Tuning a minibinder against a Paenibacillus LXG domain-containing protein

The target is an LXG domain-containing protein from Paenibacillus, possibly just one domain of it: MEKSIDVIRKVLELSDTCQQAIEHIKSMLNEGAFDQTTSLMSDTFEGFYQLEKALPSLKKQLSDHNIESLVLQLKQSFEQVVSAYEQGRRGLVQERIQFNLQPTFHNLHGELESILRPYTLS

The starting design is a 94-residue minibinder: SVKELIENGILDEVIEEVREELEAMGDPELARRLLREFLIDFYSEVIEELEEQLEEAEEAFAEDPGSMKIKLKVKILEYQIVVTRYHLENAKAQ

Here is the predicted structure of the unmutated complex.
């Protein structure tokens, strides 16, 4: 019980940090630092992979079918961004991050906060 | 080495291979006990390696506190340690 609360806290922290990383990548792209973003994007995708692996162990807390749909959408968003990087298409990377990846991650993070944060209180 | 297993992301694959080998012995009670002992030792080693990597990442972050890349690495390692401890405790309870 107390140990699953620690997992929940770290899931929320990792989710928030991944969201911050995506916003930082957007900022770097706006400044023209395209080549410097690839390593951070790869690490962000790893962070998402770790979150995805955690969710089955939180099934009791995450009874909402919406979470599975958001996770699938987010995985597809990451894959589309990776594909744009592999093509070297800087404008497409920016477009997919701004209009797909970031909003989808924001939605997942918001749902995780709404559902899981209450378990960490008191 | 456990470091290489973590880097290649194959921890679960190693555990599953060990499980299959032990179950193939044909003695379910012995297989269960040996798997428990393996998991306790294995997760303990993984935790030790992850804690070393976290200490190194925290030192790097202290030298470059504006780095989003290092910050994310720290959070991934913290998460992995907490989850691995959870698995260790589950194995001990078997």

All structures and binding effects here are computed, not measured.

The binder lays its fourth helix across a helical face of the target. At one end, binder Met68 rests against target Gln20, Ala21, His24 and Leu40. Binder Leu72, Ile76 and Tyr79 follow on successive turns, the tyrosine reaching target Val11, Leu14 and Ala54. Farther along, binder Val82, Val83 and Tyr86 gather around target Val7. Along the edges, binder Lys69, Lys75, Glu78 and Glu89 form salt bridges with target Asp43, Glu13, Lys10 and Lys3, respectively.

Every mutation is in the binder. Each mutant is made from, and compared with, the working design, meaning the best so far.

1. Does M68F favour or disfavour binding? Prediction: It strongly disfavours binding, so Met68 stays. Phenylalanine meets the same target residues as methionine: Gln20, Ala21, His24 and Leu40. A rigid ring may fit less easily than a flexible chain in this version of the binder, but the contacts do not explain the loss.

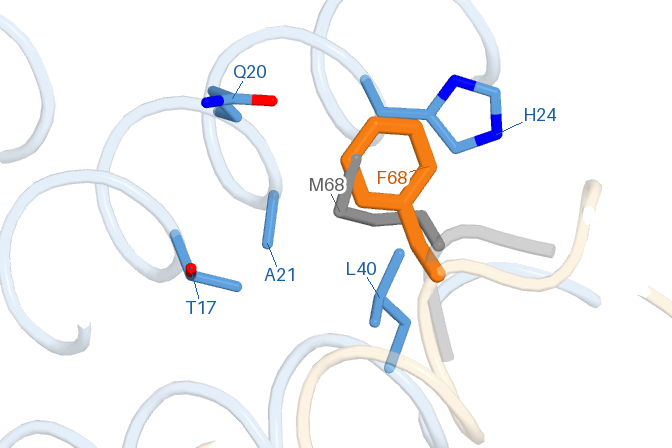
M68F beside target Gln20, Ala21, His24 and Leu40, with the old side chain gray, the new one orange and target residues blue. Here and below, any dashes link polar atoms that lie close in one sampled model; a bond that most other predictions lack is treated as absent in the text.

2. Is Q80R a favourable change for binding? Prediction: Yes, favourable, and it enters the working design. Arginine lies against target Gln50 as glutamine does, while binder Tyr79 gains contact with target Leu51. That extra packing may help, as may a positive charge near target Glu46, although no salt bridge to it appears.

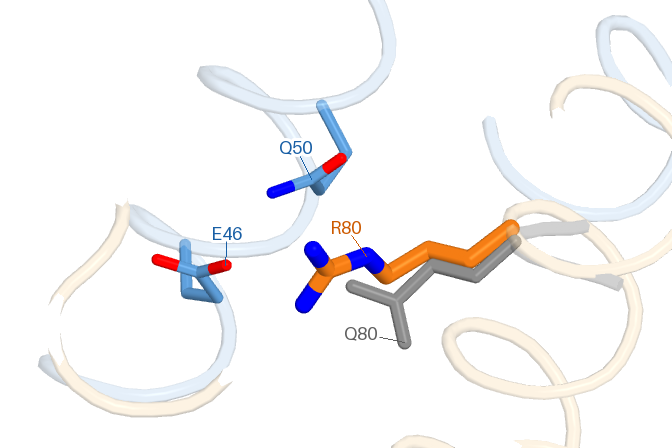
Q80R with target Glu46 and Gln50.

3. Does V82A reduce the binder's hold on the target? Prediction: No, the hold is about the same, and Val82 stays. The smaller alanine still reaches target Asp6, Val7 and Lys10, and binder Val83 picks up target Val7. Salt bridges from binder Asp12 to target Lys53 and from binder Glu78 to target Lys10 drop out, suggesting that neither is essential.

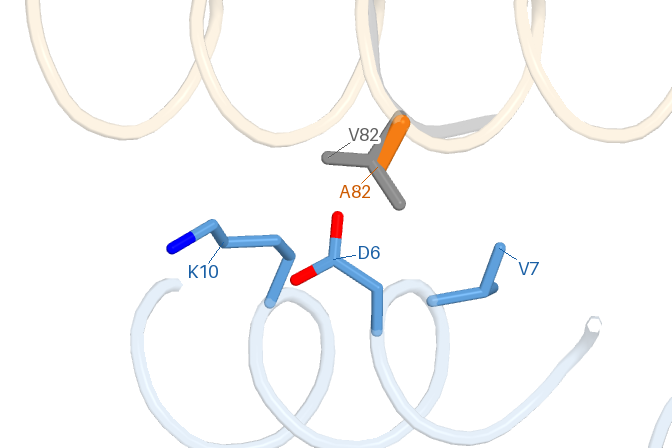
V82A with target Asp6, Val7 and Lys10.

4. What is the likely effect of K71N? Prediction: Likely no real change in binding, so Lys71 remains. Asparagine gives up the lysine's hydrogen bond to target Gln20 and only grazes target Thr17. Binder Lys75 also loses its salt bridge to target Glu13. These polar links may be worth little because water competes for them.

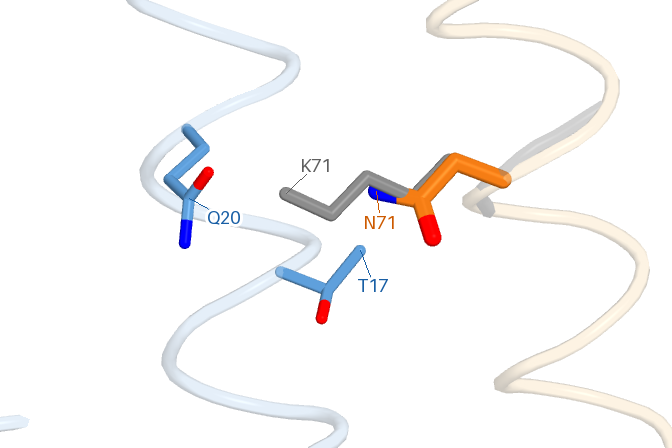
K71N with target Thr17 and Gln20.

5. Is binding weaker or stronger with E78A+V82I? Prediction: Weaker, and the pair is dropped. Ala78 loses the glutamate's salt bridge to target Lys10, along with its closeness to the like charge of target Glu13. Ile82 keeps the valine's contacts with target Asp6, Val7 and Lys10, while binder Tyr86 leaves target Ser4. The same bridge disappears harmlessly in mutant 3, so it is an incomplete explanation, and neither mutation can be singled out.

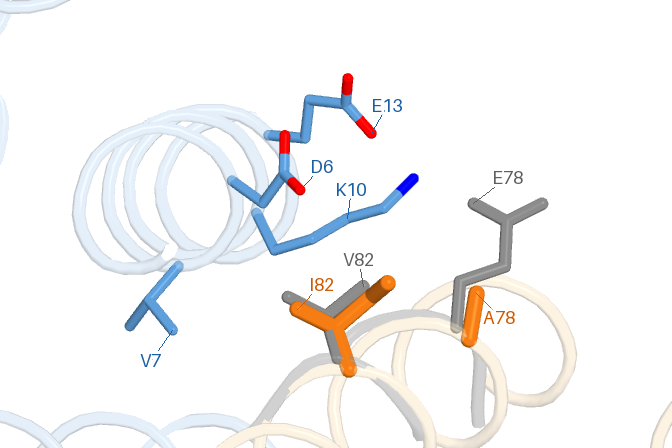
E78A+V82I with target Asp6, Val7, Lys10 and Glu13.

6. How would you describe the impact of K71E on binding? Prediction: Negligible, most likely, and Lys71 is kept. Glutamate loses the hydrogen bond to target Gln20 and finds no lasting partner. With both a neutral and an acidic replacement tolerated, this position appears to contribute little.

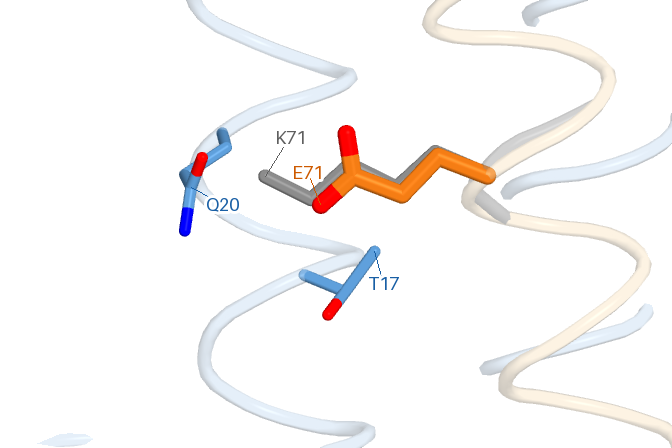
K71E with target Thr17 and Gln20.

7. Does Y79W+V82P favour or disfavour binding? Prediction: It strongly disfavours binding and is discarded. Trp79 keeps most of the tyrosine's contacts, including the hydrogen bond to the backbone of target Gln50, but trades target Leu51 for Val7. Pro82 only brushes target Val7 and Lys10, and binder Tyr86 comes away from target Lys3, Ser4 and Val7. Proline lacks the backbone hydrogen that a helix needs and may distort this stretch, though the bulkier tryptophan could also be responsible.

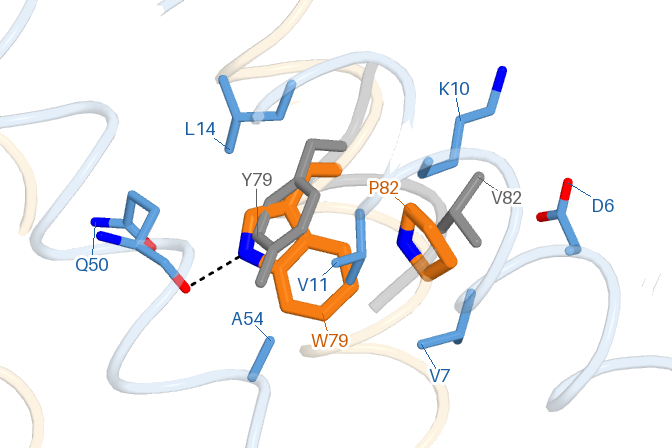
Y79W+V82P with target Val7, Lys10, Val11, Leu14, Gln50 and Ala54.

8. Is L72S a favourable change for binding? Prediction: No, highly unfavourable, so Leu72 stays. Leucine fits against target Thr17, Asp43 and Thr44, whereas serine makes only glancing contact with target Thr17, Ala21, Leu40 and Asp43. A small polar side chain probably leaves a gap where leucine buries nonpolar surface between the target's helices.

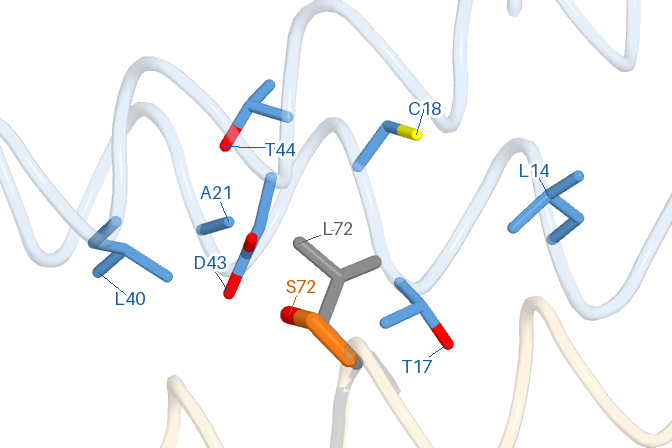
L72S with target Thr17, Ala21, Leu40, Asp43 and Thr44.

9. Does K69Y+L72A reduce the binder's hold on the target? Prediction: Yes, the hold is greatly reduced, and neither mutation is kept. In the working design, Lys69 hydrogen-bonds to target Ser39 and pairs with target Asp43, beside the packing of binder Leu72. The mutant cannot be placed reliably, so its contacts are unknown. Shortening the leucine is a plausible cause, given mutant 8, but losing the lysine may matter too.

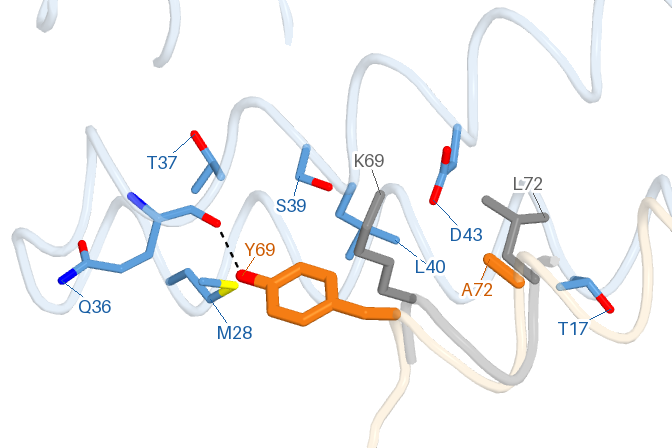
K69Y+L72A with target Thr17, Ser39, Leu40 and Asp43.

10. What is the likely effect of M68F+Y79L? Prediction: Likely a gain in binding, and both join Q80R in the working design. Phe68 keeps the methionine's partners. Leu79 loses the hydrogen bond to the backbone of target Gln50 but still nestles among target Lys10, Val11, Leu14, Gln50, Leu51 and Ala54. Binder Lys75 and Ile76 now reach target Leu14, while binder Tyr86 leaves target Lys3 and Ser4. The smaller leucine may let the helix settle closer. M68F fares badly in mutant 1, but Y79L is not tested alone, so the credit belongs to the pair.

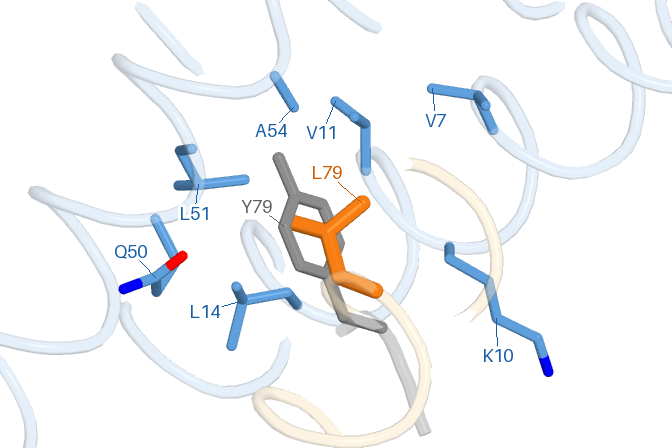
Y79L with target Lys10, Val11, Leu14, Gln50, Leu51 and Ala54.

11. Is binding weaker or stronger with L72D? Prediction: Much weaker, and Leu72 remains. Leucine sits against target Thr17, Cys18, Asp43 and Thr44. With aspartate, the binder adopts a different pose in which this position meets target Met28 and Leu40. Burying a negative charge beside target Asp43 is probably too costly for the original arrangement to survive.

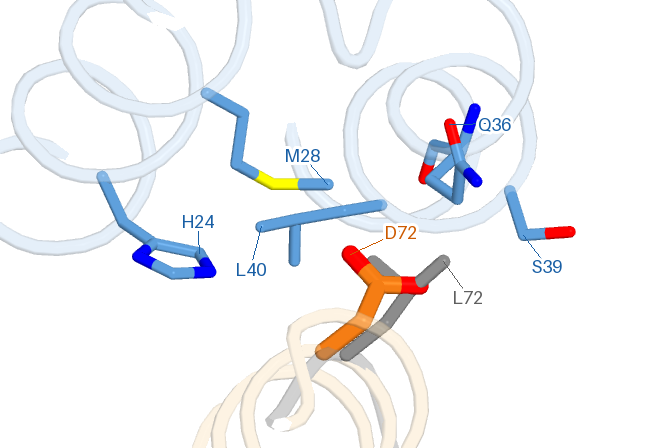
L72D with target His24, Met28 and Leu40, the old binder laid onto the new pose.

12. How would you describe the impact of E89R on binding? Prediction: Negligible, most likely, so Glu89 stays. In the working design, glutamate touches target Lys3 without a salt bridge. Arginine keeps that contact despite bringing like charges together, perhaps because water screens them at this end of the interface.

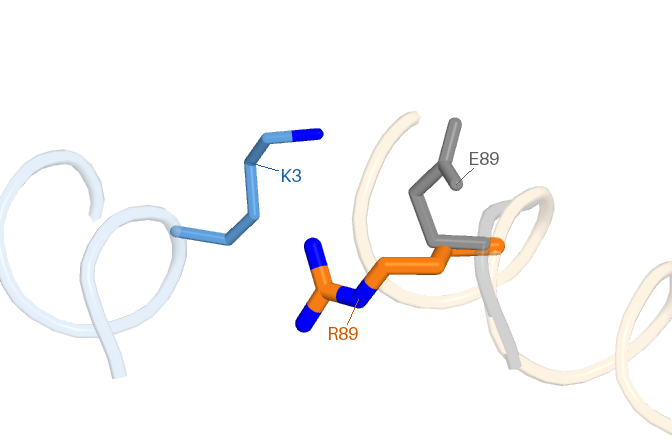
E89R with target Lys3.

13. Does S44T favour or disfavour binding? Prediction: It does neither and is not kept. Binder position 44 lies on the third helix, where neither serine nor threonine makes lasting contact with the target. Binder Lys69 gains a contact with target Leu40, to no evident benefit.

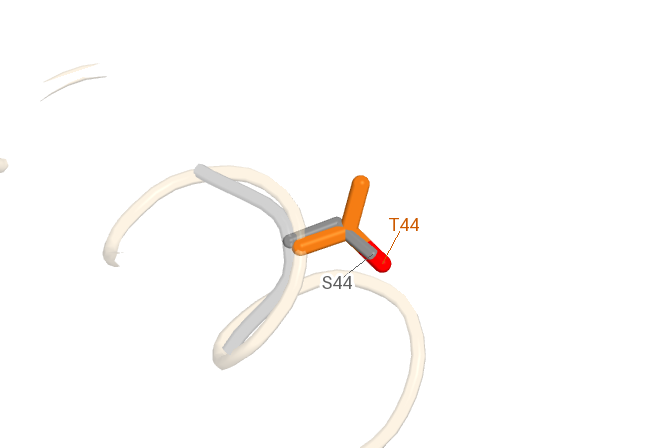
S44T, with no target residue near enough to draw.

14. Is K75M+I76S a favourable change for binding? Prediction: No, unfavourable, and the pair is set aside. Met75 still touches target Glu13, Leu14 and Thr17 but cannot form the lysine's salt bridge. Ile76 rests on target Leu14, Glu46 and Gly47, a surface that serine hardly reaches, and binder Leu79 also loses target Leu14. Poorer nonpolar packing there is a reasonable explanation, though the mutations are not separated.

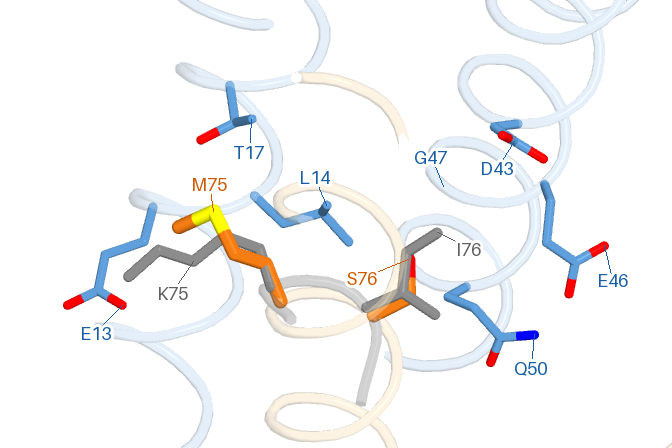
K75M+I76S with target Glu13, Leu14, Thr17, Glu46 and Gly47.

15. Does I76Y reduce the binder's hold on the target? Prediction: Yes, the hold is reduced, so Ile76 stays. Tyrosine keeps target Leu14 and Glu46 but exchanges target Gly47 for Gln50. Glycine leaves a shallow hollow on a helix, which a compact isoleucine may fill better than a long aromatic side chain.

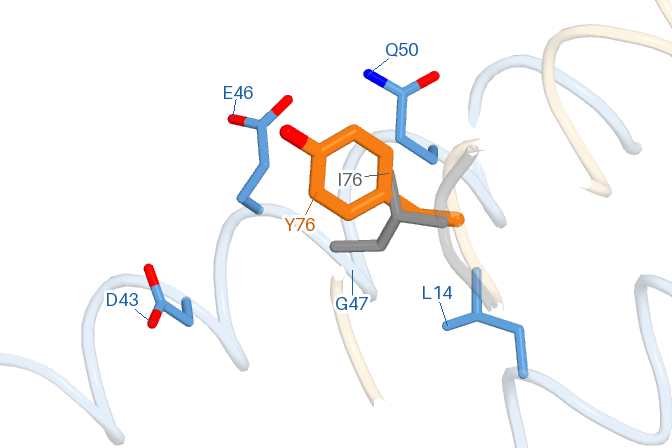
I76Y with target Leu14, Glu46, Gly47 and Gln50.

16. What is the likely effect of D12L+K75R? Prediction: Likely no real change in binding, and neither is adopted. On the binder's second helix, Leu12 loses the aspartate's salt bridge to target Lys53 and finds no steady replacement. Arg75 lies along target Glu13, Leu14 and Thr17 without the lysine's bridge. These bridges look dispensable, although opposing effects could cancel in a double mutant.

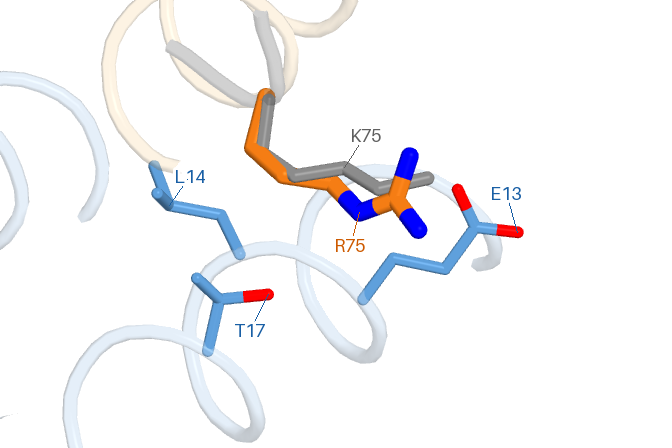
K75R with target Glu13, Leu14 and Thr17.

17. Is binding weaker or stronger with K75R alone? Prediction: Neither, and Lys75 remains. Arginine again replaces the salt bridge to target Glu13 with simple contact, while keeping target Leu14 and Thr17. This suggests that D12L is close to neutral as well, and that the lost bridge alone does not account for mutant 14.

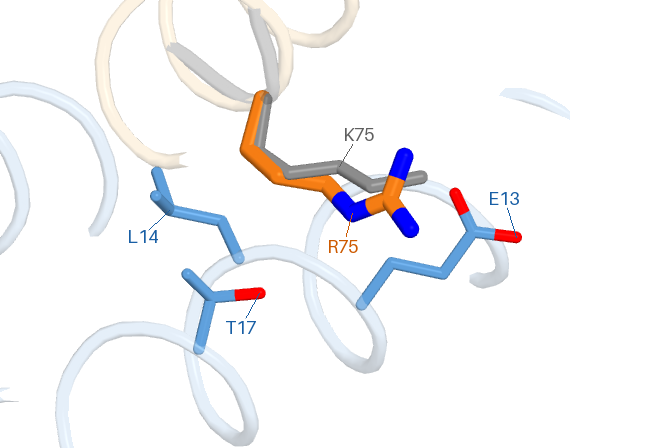
K75R beside target Glu13, Leu14 and Thr17.

18. How would you describe the impact of V83M on binding? Prediction: Negligible, most likely, so Val83 stays. Methionine retains the valine's contacts with target Val7 and Ala54 and extends to target Ser57. Touching a small polar residue may add too little to repay the cost of ordering a flexible side chain.

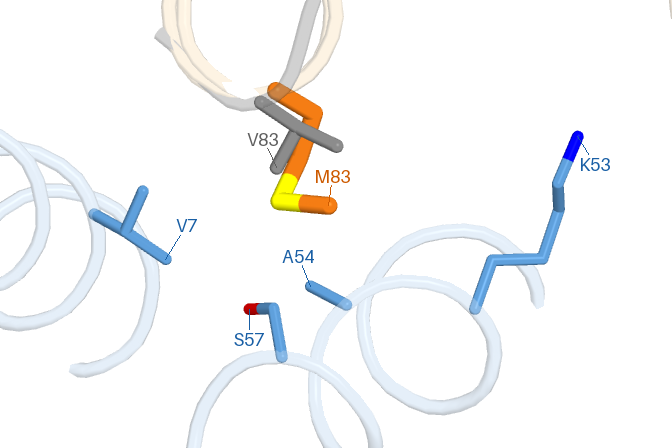
V83M with target Val7, Lys53, Ala54 and Ser57.

19. Does F68M+V82W favour or disfavour binding? Prediction: It does neither, and the working design stands. Met68 has the same partners as phenylalanine. Trp82 keeps target Val7 and Lys10 and swaps target Asp6 for Lys3 and Ser57. Binder Arg80 gains a salt bridge to target Glu46, while binder Glu78 loses its bridge to target Lys10. Both mutations may be tolerated here, or their effects may offset each other.

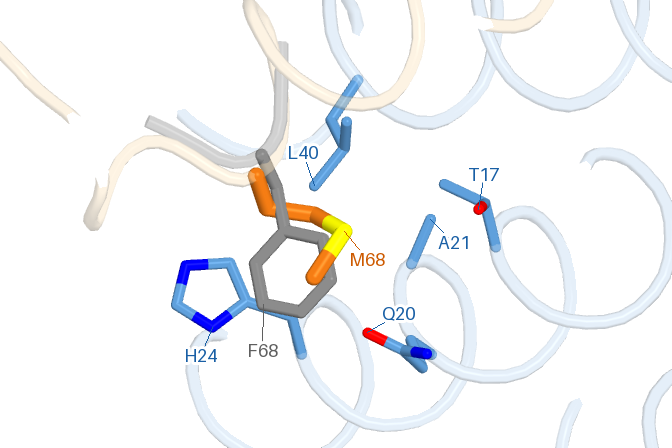
F68M with target Gln20, Ala21, His24 and Leu40.

The best design overall carries M68F+Y79L+Q80R, has a confidently modelled interface and is predicted to bind better than the start: SVKELIENGILDEVIEEVREELEAMGDPELARRLLREFLIDFYSEVIEELEEQLEEAEEAFAEDPGSFKIKLKVKILELRIVVTRYHLENAKAQ

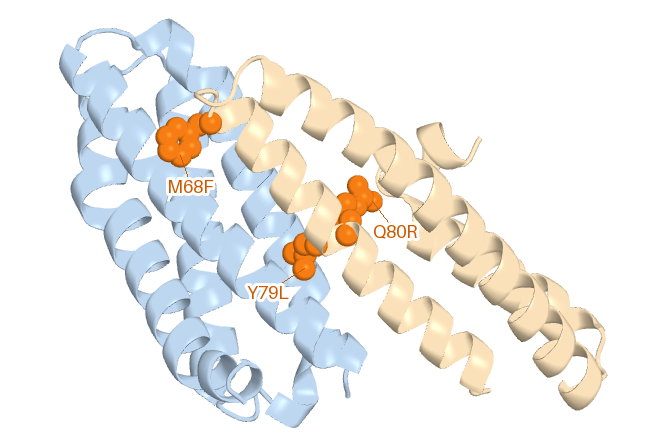
The final complex, with the target pale blue, the binder pale orange and the side chains that differ from the start as orange spheres.

For this target, the predictions favour an unbroken helix with medium-sized aliphatic side chains along its centre. Binder Leu72, against target Thr17, Cys18, Asp43 and Thr44, is the clearest requirement. Binder Ile76 suits the surface at target Leu14 and Gly47, and binder Leu79 fits among target Val11, Leu14, Leu51 and Ala54. Beside them, arginine is preferred to glutamine at binder position 80. Binder position 68 offers a nonpolar side chain to target Ala21, His24 and Leu40, but phenylalanine there is part of a gain only in the company of binder Leu79 and Arg80.

The predictions leave more freedom at binder positions 12, 44, 71, 83 and 89, and accept arginine at 75 and alanine at 82. Several polar links at the edges appear expendable. They disfavour a small polar or acidic residue at 72 and tyrosine at 76. On the less certain evidence of double mutants, they also caution against serine at 76, proline within the binding helix, and the pairs E78A+V82I and K69Y+L72A.